User: The target is Arabidopsis thaliana protein LURP-one-related 7: MADSETPYHPDPEDLRRIPVDLFASKKLPGLSSGDLGFADSSEHLVFILRKSSSSLKSLLDSSGVPLFSISRLHNGVWELHKGDVEKRKDLVLTVKRTSKRFSKTESEVSFAGESSENLVIKGVPFQKSCTIYSQDSIVAQTSLMYKLRQIYVGRSKFRLTIFPGSIDHSLVVAMVAIFLQG

The starting binder is a nanobody, numbered sequentially rather than by an antibody scheme: ELQLVESGGGLVQAGGSLTVSCAASGFTFDDYAMGWSRQAPGKERELVAGITSGGSTYYADTVKGRFTISRDNAKNTLYLQMNSLKPEDTAMYYCAADQLFDSSGWEYFDYWGQGTQVTVSG

This is the structural model for those sequences.
């Protein structure tokens, strides 16, 4: 097999064939006060959510490099842009609440450009409950962590399970962050 | 330092209405999810209602349609409007606050007030 790749690099597609768990927590190594971290099962930081205000937040990678800015418009629609809050680039998606019945909320995710189908998010934001659907398939789902061990589980607020698919994990985390706040 | 002070409790007749409020200080109120819990004599503490920083609400089944949670960010105040009150609503009502994704039920709220007593006579 002649190719330009090295045999030591794991195929990214293989890593996306199994569900990935991320654990939301405010107490992780390397996390600044006031940030919310999303870590893997070994407590290695993967994403950081940082607030500038109740209507403006940044999603960062594990090194603190801005990936997206999250902003809430006056009409209640949320926008996700590439880049940090100071130099926002292209609009990536919008999230709009489409239904609210007592505690149950539904929102629709619309991707910018000529993308295919919108996503639907259903859940109970206050209870950290949210499931992201692509048509009839589940893209990702949160679950509350039962406190099993004080050091690990007791410090995580919730688990986010991302199922195999084509949607970038950073976009899933951004959508969850938006839905649970709003 | 963060403080939560409840007020507005009292004695009310069954079928009546009452509003309790919670004054918050020492933090950026807009950034917190807020909630009301209650504890009746001899019973477990119960999460009654909650509201996210973005305004999404939660209600326990026992109060749906009768209670309304709201917040006034300009006054740093949380409200619970209680209508069609029943003797079973008699309890100490507690205000609670939680910042970002910290809430997973009443026992995980970061901050609590001292409570205000609501007594419903039949």
């Amino acid at each position: 097999m002649a190719d330009s790749e090295t045999p030591y690099h794991p195929d990214p597609e293989d890593l996306r064939r199994i569900p990935v768990d991320l654990f939301a927590s405010k107490k992780l190594p390397g996390l600044s006060s006031g940030d919310l971290g999303f870590a893997d099962s070994s407590e290695h930081l993967v994403f950081i959510l940082r607030k500038s205000s109740s209507s403006l937040k940044s999603l960062l990678d594990s090194s603190g490099v801005p990936l997206f800015s999250i902003s809430r418009l006056h009409n209640g629609v949320w926008e996700l842009h590439k880049g940090d809050v100071e130099k926002r680039k292209d609009l990536v998606l919008t999230v709009k609440r489409t239904s609210k019945r007592f505690s149950k909320t539904e929102s629709e995710v619309s991707f910018a450009g000529e993308s295919s189908e919108n996503l639907v998010i259903k859940g109970v934001p206050f209870q950290k409950s949210c499931t992201i659907y692509s048509q009839d398939s589940i893209v990702a789902q949160t679950s509350l962590m039962y406190k099993l061990r004080q050091i690990y589980v007791g410090r995580s607020k919730f688990r986010l399970t991302i199922f195999p698919g084509s949607i970038d994990h950073s976009l899933v985390v951004a959508m969850v962050a938006i839905f649970l706040q709003g | 330092e963060l403080q939560l002070v409840e007020s507005g409790g009292g004695l009310v007749q069954a079928g009546g209405s009452l509003t309790v409020s919670c004054a918050a200080s020492g933090f950026t109120f807009d950034d917190y999810a807020m909630g009301w819990s209650r504890q009746a004599p001899g019973k477990e503490r119960e999460l009654v209602a909650g509201i996210t920083s973005g305004g999404s609400t939660y209600y326990a089944d026992t109060v749906k349609g009768r209670f309304t949670i709201s917040r006034d960010n300009a006054k740093n105040t949380l409200y619970l409007q209680m209508n069609s009150l029943k003797p079973e609503d008699t309890a100490m009502y507690y205000c609670a606050a939680d910042q970002l994704f910290d809430s997973s039920g009443w026992e995980y709220f970061d901050y609590w007030g001292q409570g205000t007593q609501v007594t419903v006579s039949g």

How does it sit?

Expert: It has no reliably predicted position on the target. All structures and outcomes here are computed, so experiments might show something different. Each variant is compared with the parent sequence, the best design up to that point.

User: What do A33T in CDR1 and L100Y in CDR3 do?

Expert: Neither original residue has dependable contacts. Computed binding goes down, and the binder remains unplaced, leaving no structural explanation. Both substitutions are dropped.

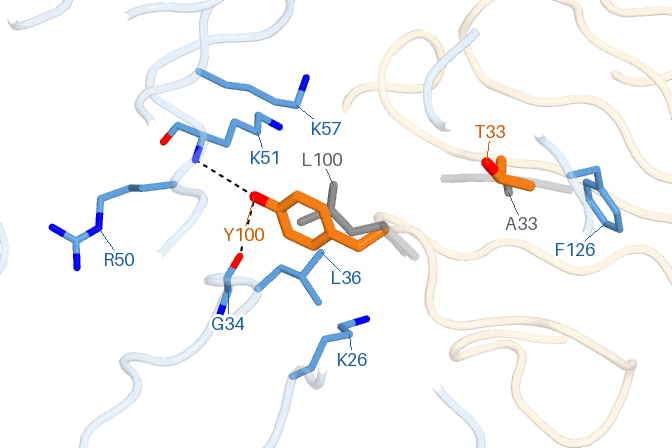
A33T and L100Y, with old side chains gray and new ones orange, near target Lys26, Leu36 and Phe126 in blue. Here and below, any dashes link polar atoms that lie close in one sampled model; only those that persist from model to model count as bonds in the text.

User: And L100H?

Expert: Leu100 has no established partners, and computed binding is about unchanged. The histidine rests against target Lys26 and Gly34, but is not kept.

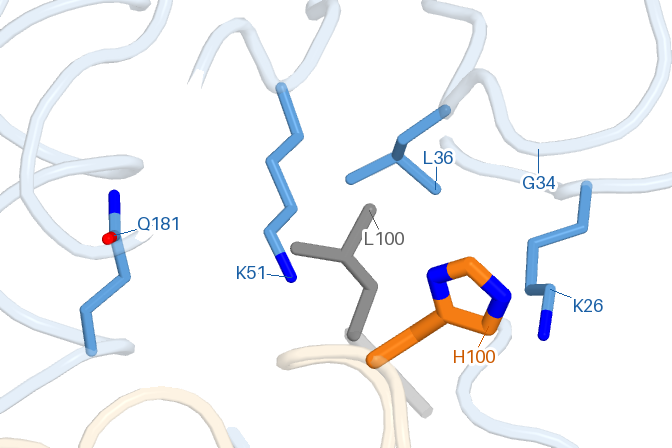
L100H with target Lys26, Gly34 and Leu36.

User: What about L100Y alone?

Expert: Replacing the same unplaced leucine probably weakens the modelled interaction. No clear pose emerges to explain why, and leucine stays.

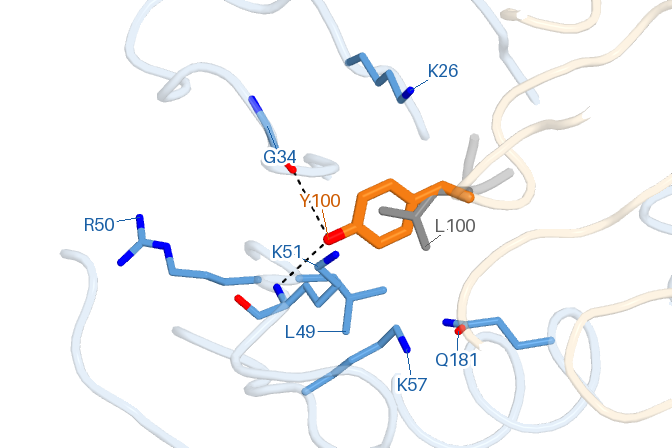
L100Y with target Leu49, Lys51 and Lys57.

User: Suppose L100Y comes with F101Y and W106Y?

Expert: None of these CDR3 positions has defined contacts yet. The variant comes out slightly ahead in the prediction and becomes the parent sequence. Tyr100 and Tyr101 both lie against target Leu36 and Leu49, and Tyr100 hydrogen-bonds to the target's Lys51 backbone. Tyr106 has no lasting partner. Since L100Y alone does not help, one or both companions seem to matter.

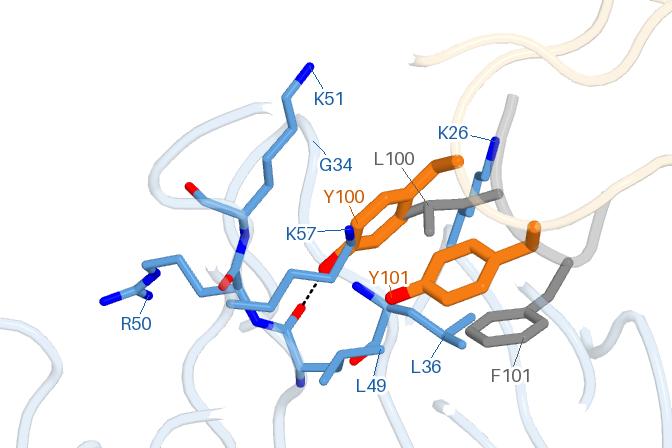
L100Y and F101Y with target Leu36, Leu49 and Lys51.

User: How about Y101L and Y106W?

Expert: Tyr101 touches target Leu36, Leu49 and Lys128, while Tyr106 is free. The pair is predicted to destabilize the complex and is discarded. The pose becomes uncertain, perhaps because leucine cannot replace a ring at 101, though Y106W could contribute.

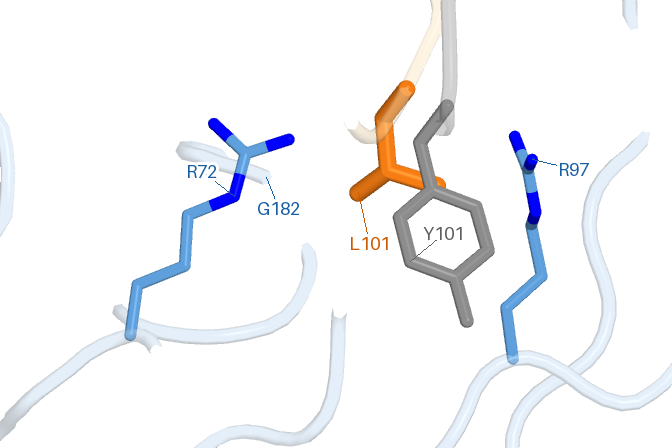
Y101L, with the old binder overlaid on the new pose, near target Arg72, Arg97 and Gly182.

User: And Y58H with S103W?

Expert: Tyr58 in CDR2 leans on target Phe126 and Gln127; Ser103 grazes target Phe126 and Lys128. The modelled interaction gets weaker, so neither is kept. The binder loses its defined placement, possibly through reduced aromatic packing or crowding by tryptophan.

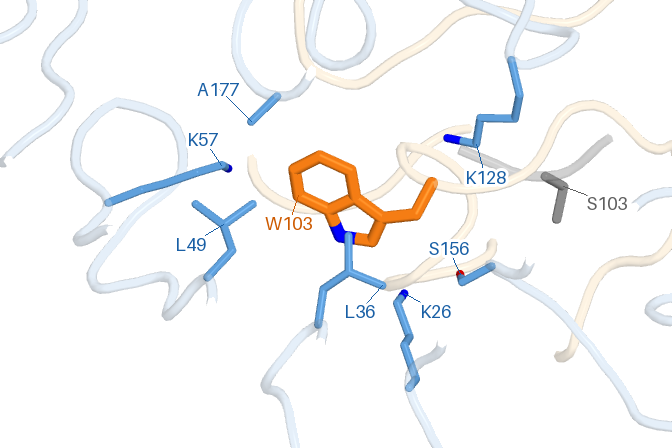
S103W, with the old binder overlaid on the new pose, near target Lys26, Leu36 and Lys128.

User: What does Y100W do?

Expert: Tyr100 sits among target Leu36, Leu49, Lys51 and Lys57. This variant comes out behind in the prediction and is dropped. It finds no settled pose, suggesting that this loop cannot accommodate the larger ring.

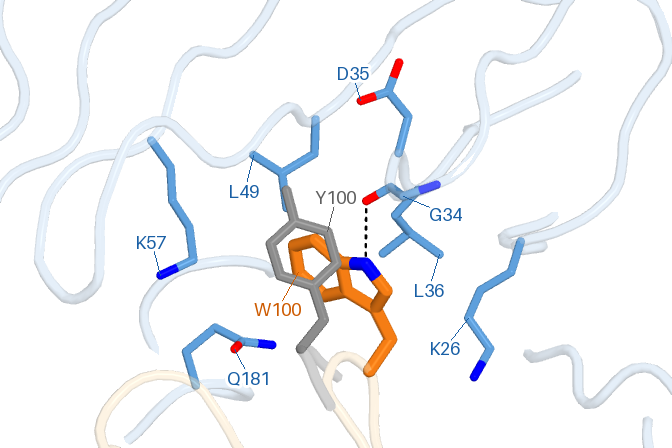
Y100W with target Leu36, Leu49 and Lys57.

User: And Y100W together with D102G?

Expert: Tyr100 has those same contacts, and Asp102 only brushes target Lys128. Computed binding goes up sharply, making this the parent sequence. Trp100 keeps the tyrosine's packing partners, adds target Lys26, Asp35 and Arg50, and hydrogen-bonds to the target's Gly34 backbone. The Gly102 backbone bonds to target Lys128, and binder Asp31 gains a salt bridge with target Lys57.

Only D102G separates this from the previous variant. Glycine allows backbone angles that other residues resist, so it may let the loop seat the tryptophan.

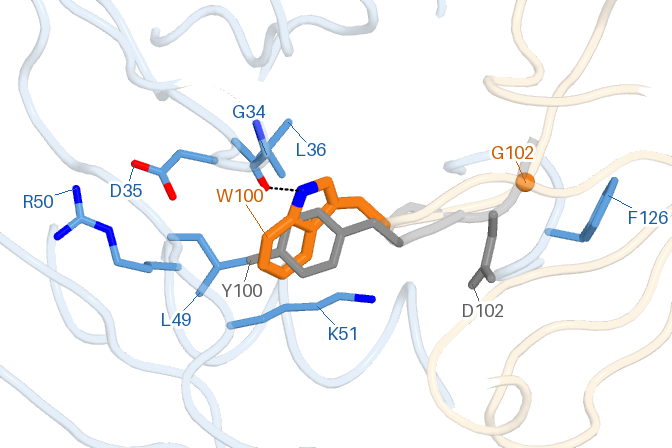
Y100W and D102G with target Gly34, Leu36, Leu49 and Lys51.

User: What happens with W100F, G102D and Y106W?

Expert: Trp100 and Gly102 hold the contacts just described, and Tyr106 holds none. The modelled interaction gets much weaker, and the parent sequence stands. No dependable pose remains, plausibly because phenylalanine is smaller and lacks the ring's hydrogen-bond donor, while aspartate restricts the loop.

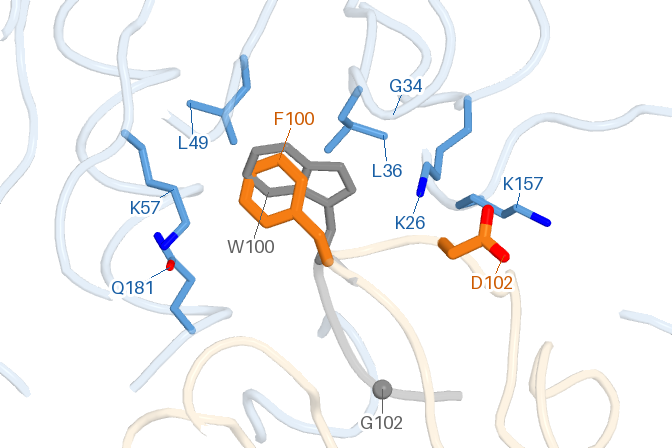
W100F and G102D with target Gly34, Leu36 and Leu49.

User: What about G35A, S53E and Y106W?

Expert: Only Ser53, in CDR2, engages the target, hydrogen-bonding with its Arg72 and Gln181. The variant comes out roughly level in the prediction and is not adopted. Glu53 forms salt bridges with target Lys57 and Arg72, Ala35 skims target Phe126, and Trp106 stays free. The cost of stripping water from the charges may offset the bridges.

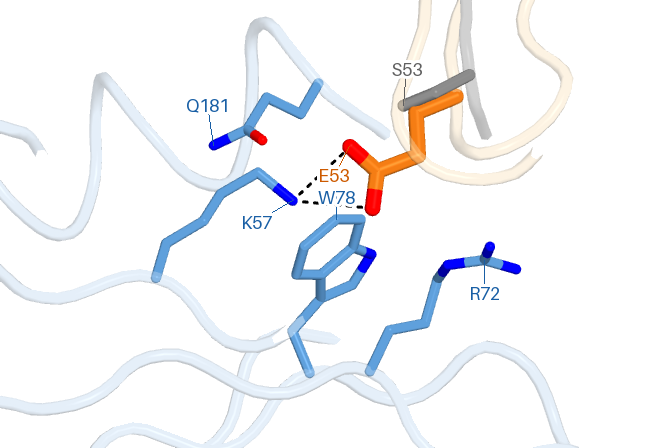
S53E with target Lys57, Arg72, Trp78 and Gln181.

User: And S53E with S104Y and E107Q?

Expert: Ser53 bonds as before, Ser104 rests on target Gln127, and Glu107 grazes target Lys157. Computed binding hardly moves, so nothing carries forward. Glu53 makes the same bridges, Tyr104 reaches the patch around target Met145, and Gln107 meets target Tyr152. Losses elsewhere, including binder Asp31's salt bridge, may cancel these gains.

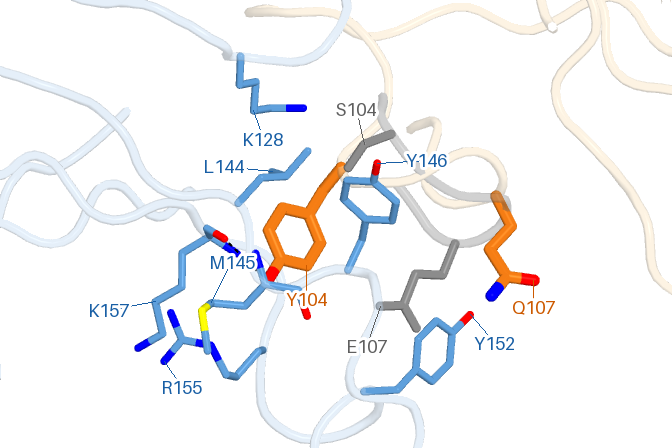
S104Y and E107Q, with the old binder overlaid on the new pose, near target Met145, Tyr146 and Tyr152.

User: What does Q99W do?

Expert: Gln99 touches and hydrogen-bonds with target Gly34 and Lys51. The substitution is predicted to destabilize the complex and is rejected. Trp99 contacts those residues plus target Lys26 and Asp35, but binder Trp100 loses its bond to Gly34. The neighbouring rings may compete for one surface.

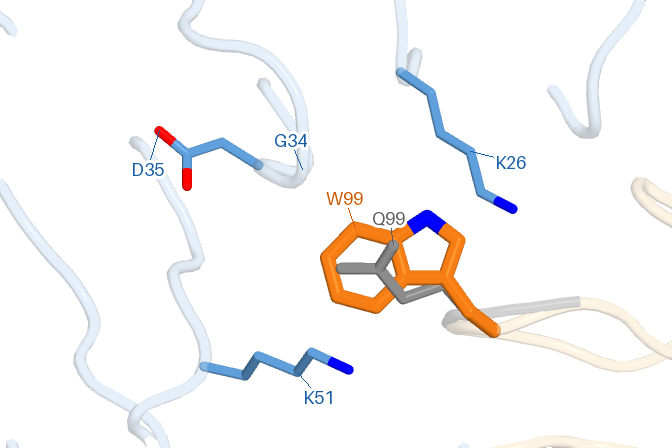
Q99W with target Lys26, Gly34, Asp35 and Lys51.

User: How do S53E, Y101F and S103E fare?

Expert: Ser53 still bonds with target Arg72 and Gln181. Tyr101 now touches target Leu36, Lys128 and Phe158, and Ser103 pairs backbones with target Phe126. The modelled interaction gets slightly stronger, and all three carry forward. Glu53 bridges target Lys57 and Arg72, Phe101 reaches the target's helical Ala177, Leu180 and Gln181, and Glu103 makes only glancing contacts. Losing the hydroxyl at 101 may suit that largely nonpolar patch, though its effect is not isolated.

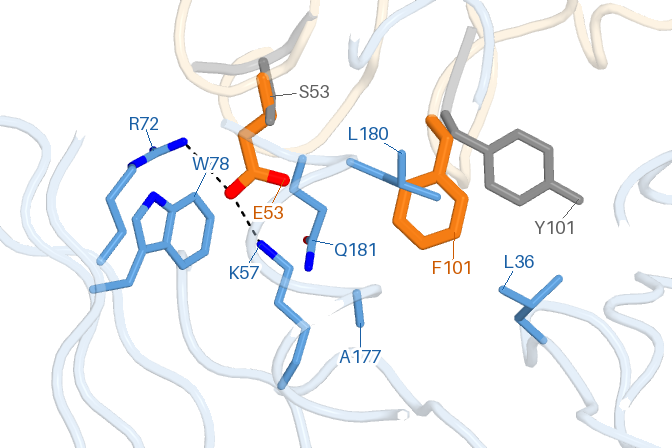
Y101F and S53E with target Leu36, Lys57, Arg72 and Leu180.

User: What about E53N, G55H, F101W, E103Q and S104D?

Expert: Glu53 holds its bridges and Phe101 its nonpolar patch, while the other three touch the target lightly. Computed binding goes down steeply, and the set is discarded. Asn53 loses the bridges and His55 finds no partner, although Trp101 keeps the patch and Gln103 and Asp104 engage target Arg149. Lost charge pairing may contribute, but serine also lacks that charge and is tolerated at 53, so strain from the bulkier residues is plausible too.

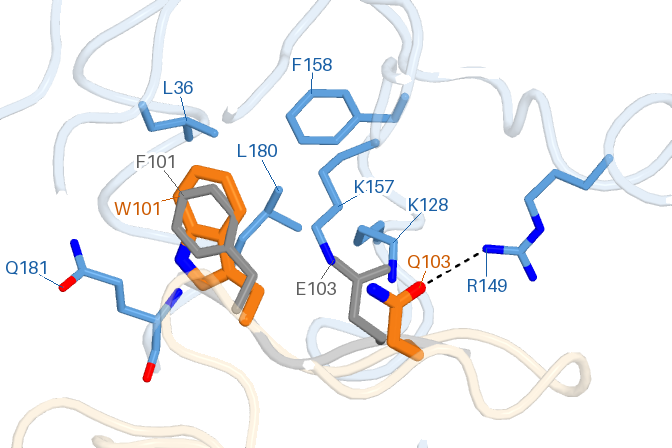
F101W and E103Q with target Leu36, Arg149 and Phe158.

User: And E53S, W100Y and Y106W?

Expert: Glu53 pairs with target Lys57 and Arg72, Trp100 covers the site around target Leu49, and Tyr106 is unengaged. The variant comes out slightly behind in the prediction and is set aside. Ser53 keeps hydrogen bonds but no bridges, and Trp106 is free. Tyr100 occupies the same site without packing against target Lys26, Arg50 or Lys51, so it seems a partial substitute.

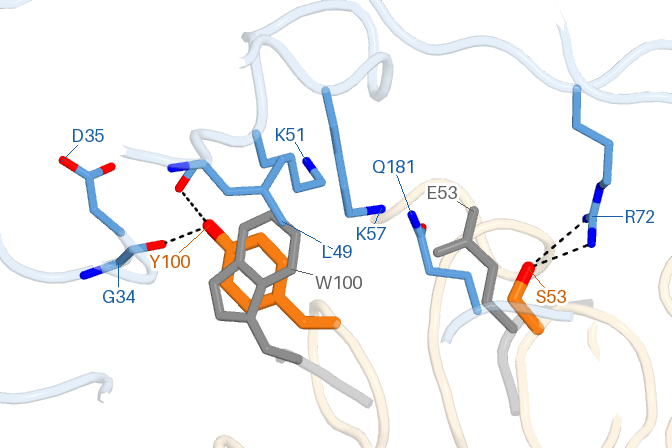
W100Y and E53S with target Gly34, Leu49, Lys57 and Arg72.

User: What comes of F27R, G35A, E103D, Y106W and E107Q?

Expert: Glu103 brushes target Lys128 and nearby residues; the others have no persistent contacts. Together they are predicted to stabilize the complex slightly, giving a new parent sequence. Asp103 forms a salt bridge with target Lys128, Trp106 lies against target Tyr146, and Ala35 grazes target Phe126. Arg27 and Gln107 remain unengaged. The shorter acid may place its charge better, but no single substitution can take the credit.

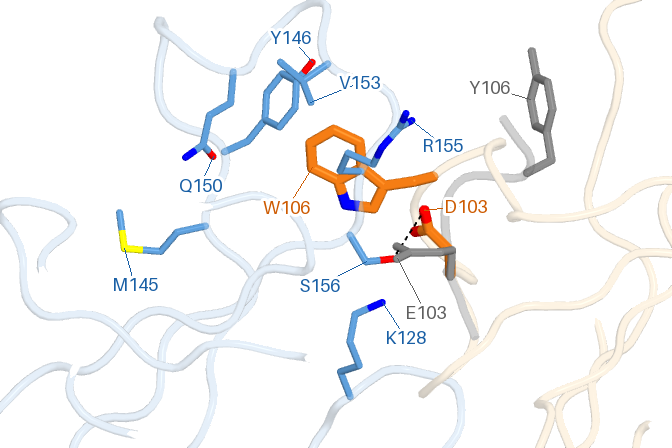
E103D and Y106W with target Lys128 and Tyr146.

User: And D103S with S104Y?

Expert: Asp103 holds that bridge, and Ser104 rests on target Phe126 and Gln127. The modelled interaction stays about as strong, so the parent sequence is retained. The bridge disappears, Tyr104 finds no steady partner, and binder Trp106 leaves target Tyr146. New contacts, such as binder Tyr108 against target Arg155, may compensate.

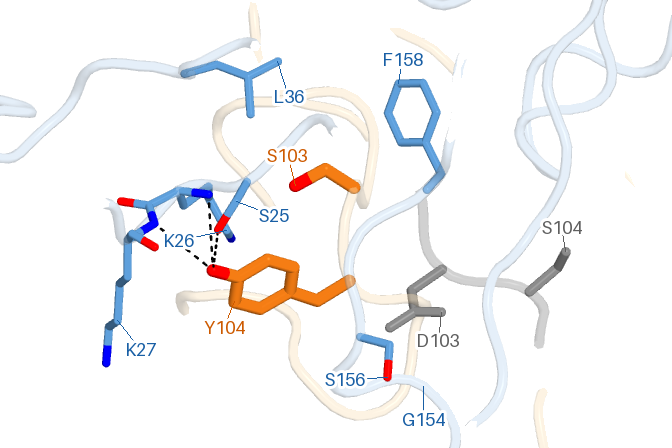
D103S and S104Y, with the old binder overlaid on the new pose, near target Lys26, Ser156 and Phe158.

User: Which design is best overall?

Expert: The predictions favor this sequence: ELQLVESGGGLVQAGGSLTVSCAASGRTFDDYAMAWSRQAPGKERELVAGITEGGSTYYADTVKGRFTISRDNAKNTLYLQMNSLKPEDTAMYYCAADQWFGDSGWQYFDYWGQGTQVTVSG

It carries F27R, G35A, S53E, L100W, D102G, S103D and E107Q, and has a well-defined modelled interface, with computed binding far above that of the start.

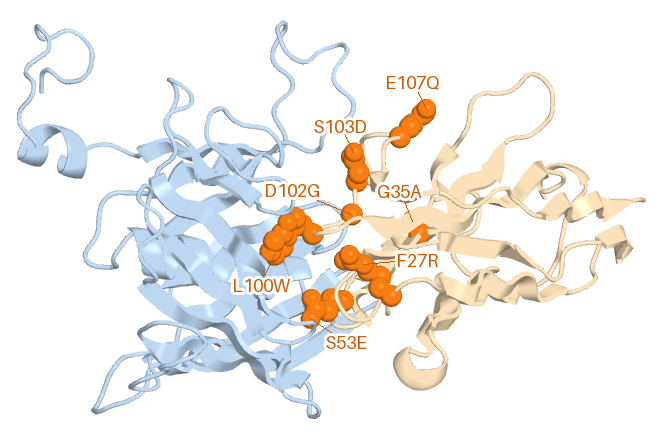
The final complex, with the target pale blue, the binder pale orange and side chains that differ from the start as orange spheres.

User: So what does this target want from a binder?

Expert: The predictions favor an aromatic CDR3 core: tryptophan at 100 against target Leu36, Leu49 and the surrounding lysines, phenylalanine at 101 against target Phe158 and the helix, and glycine at 102, apparently to let the loop fit. Binder Leu47, Tyr58 and Phe109 add nonpolar packing around target Phe126.

Around that core, the favored design pairs acids with basic target residues: binder Asp31 with Lys51, Glu53 with Lys57 and Arg72, Asp98 and Asp110 with Lys26, and Asp103 with Lys128. The bridges at 53 and 103 seem to add little predicted binding by themselves.

The predictions argue against tryptophan at 99 and against aspartate at 102 alongside Trp100. Variants with tyrosine at 104 bring no computed gain, even when it adds contacts.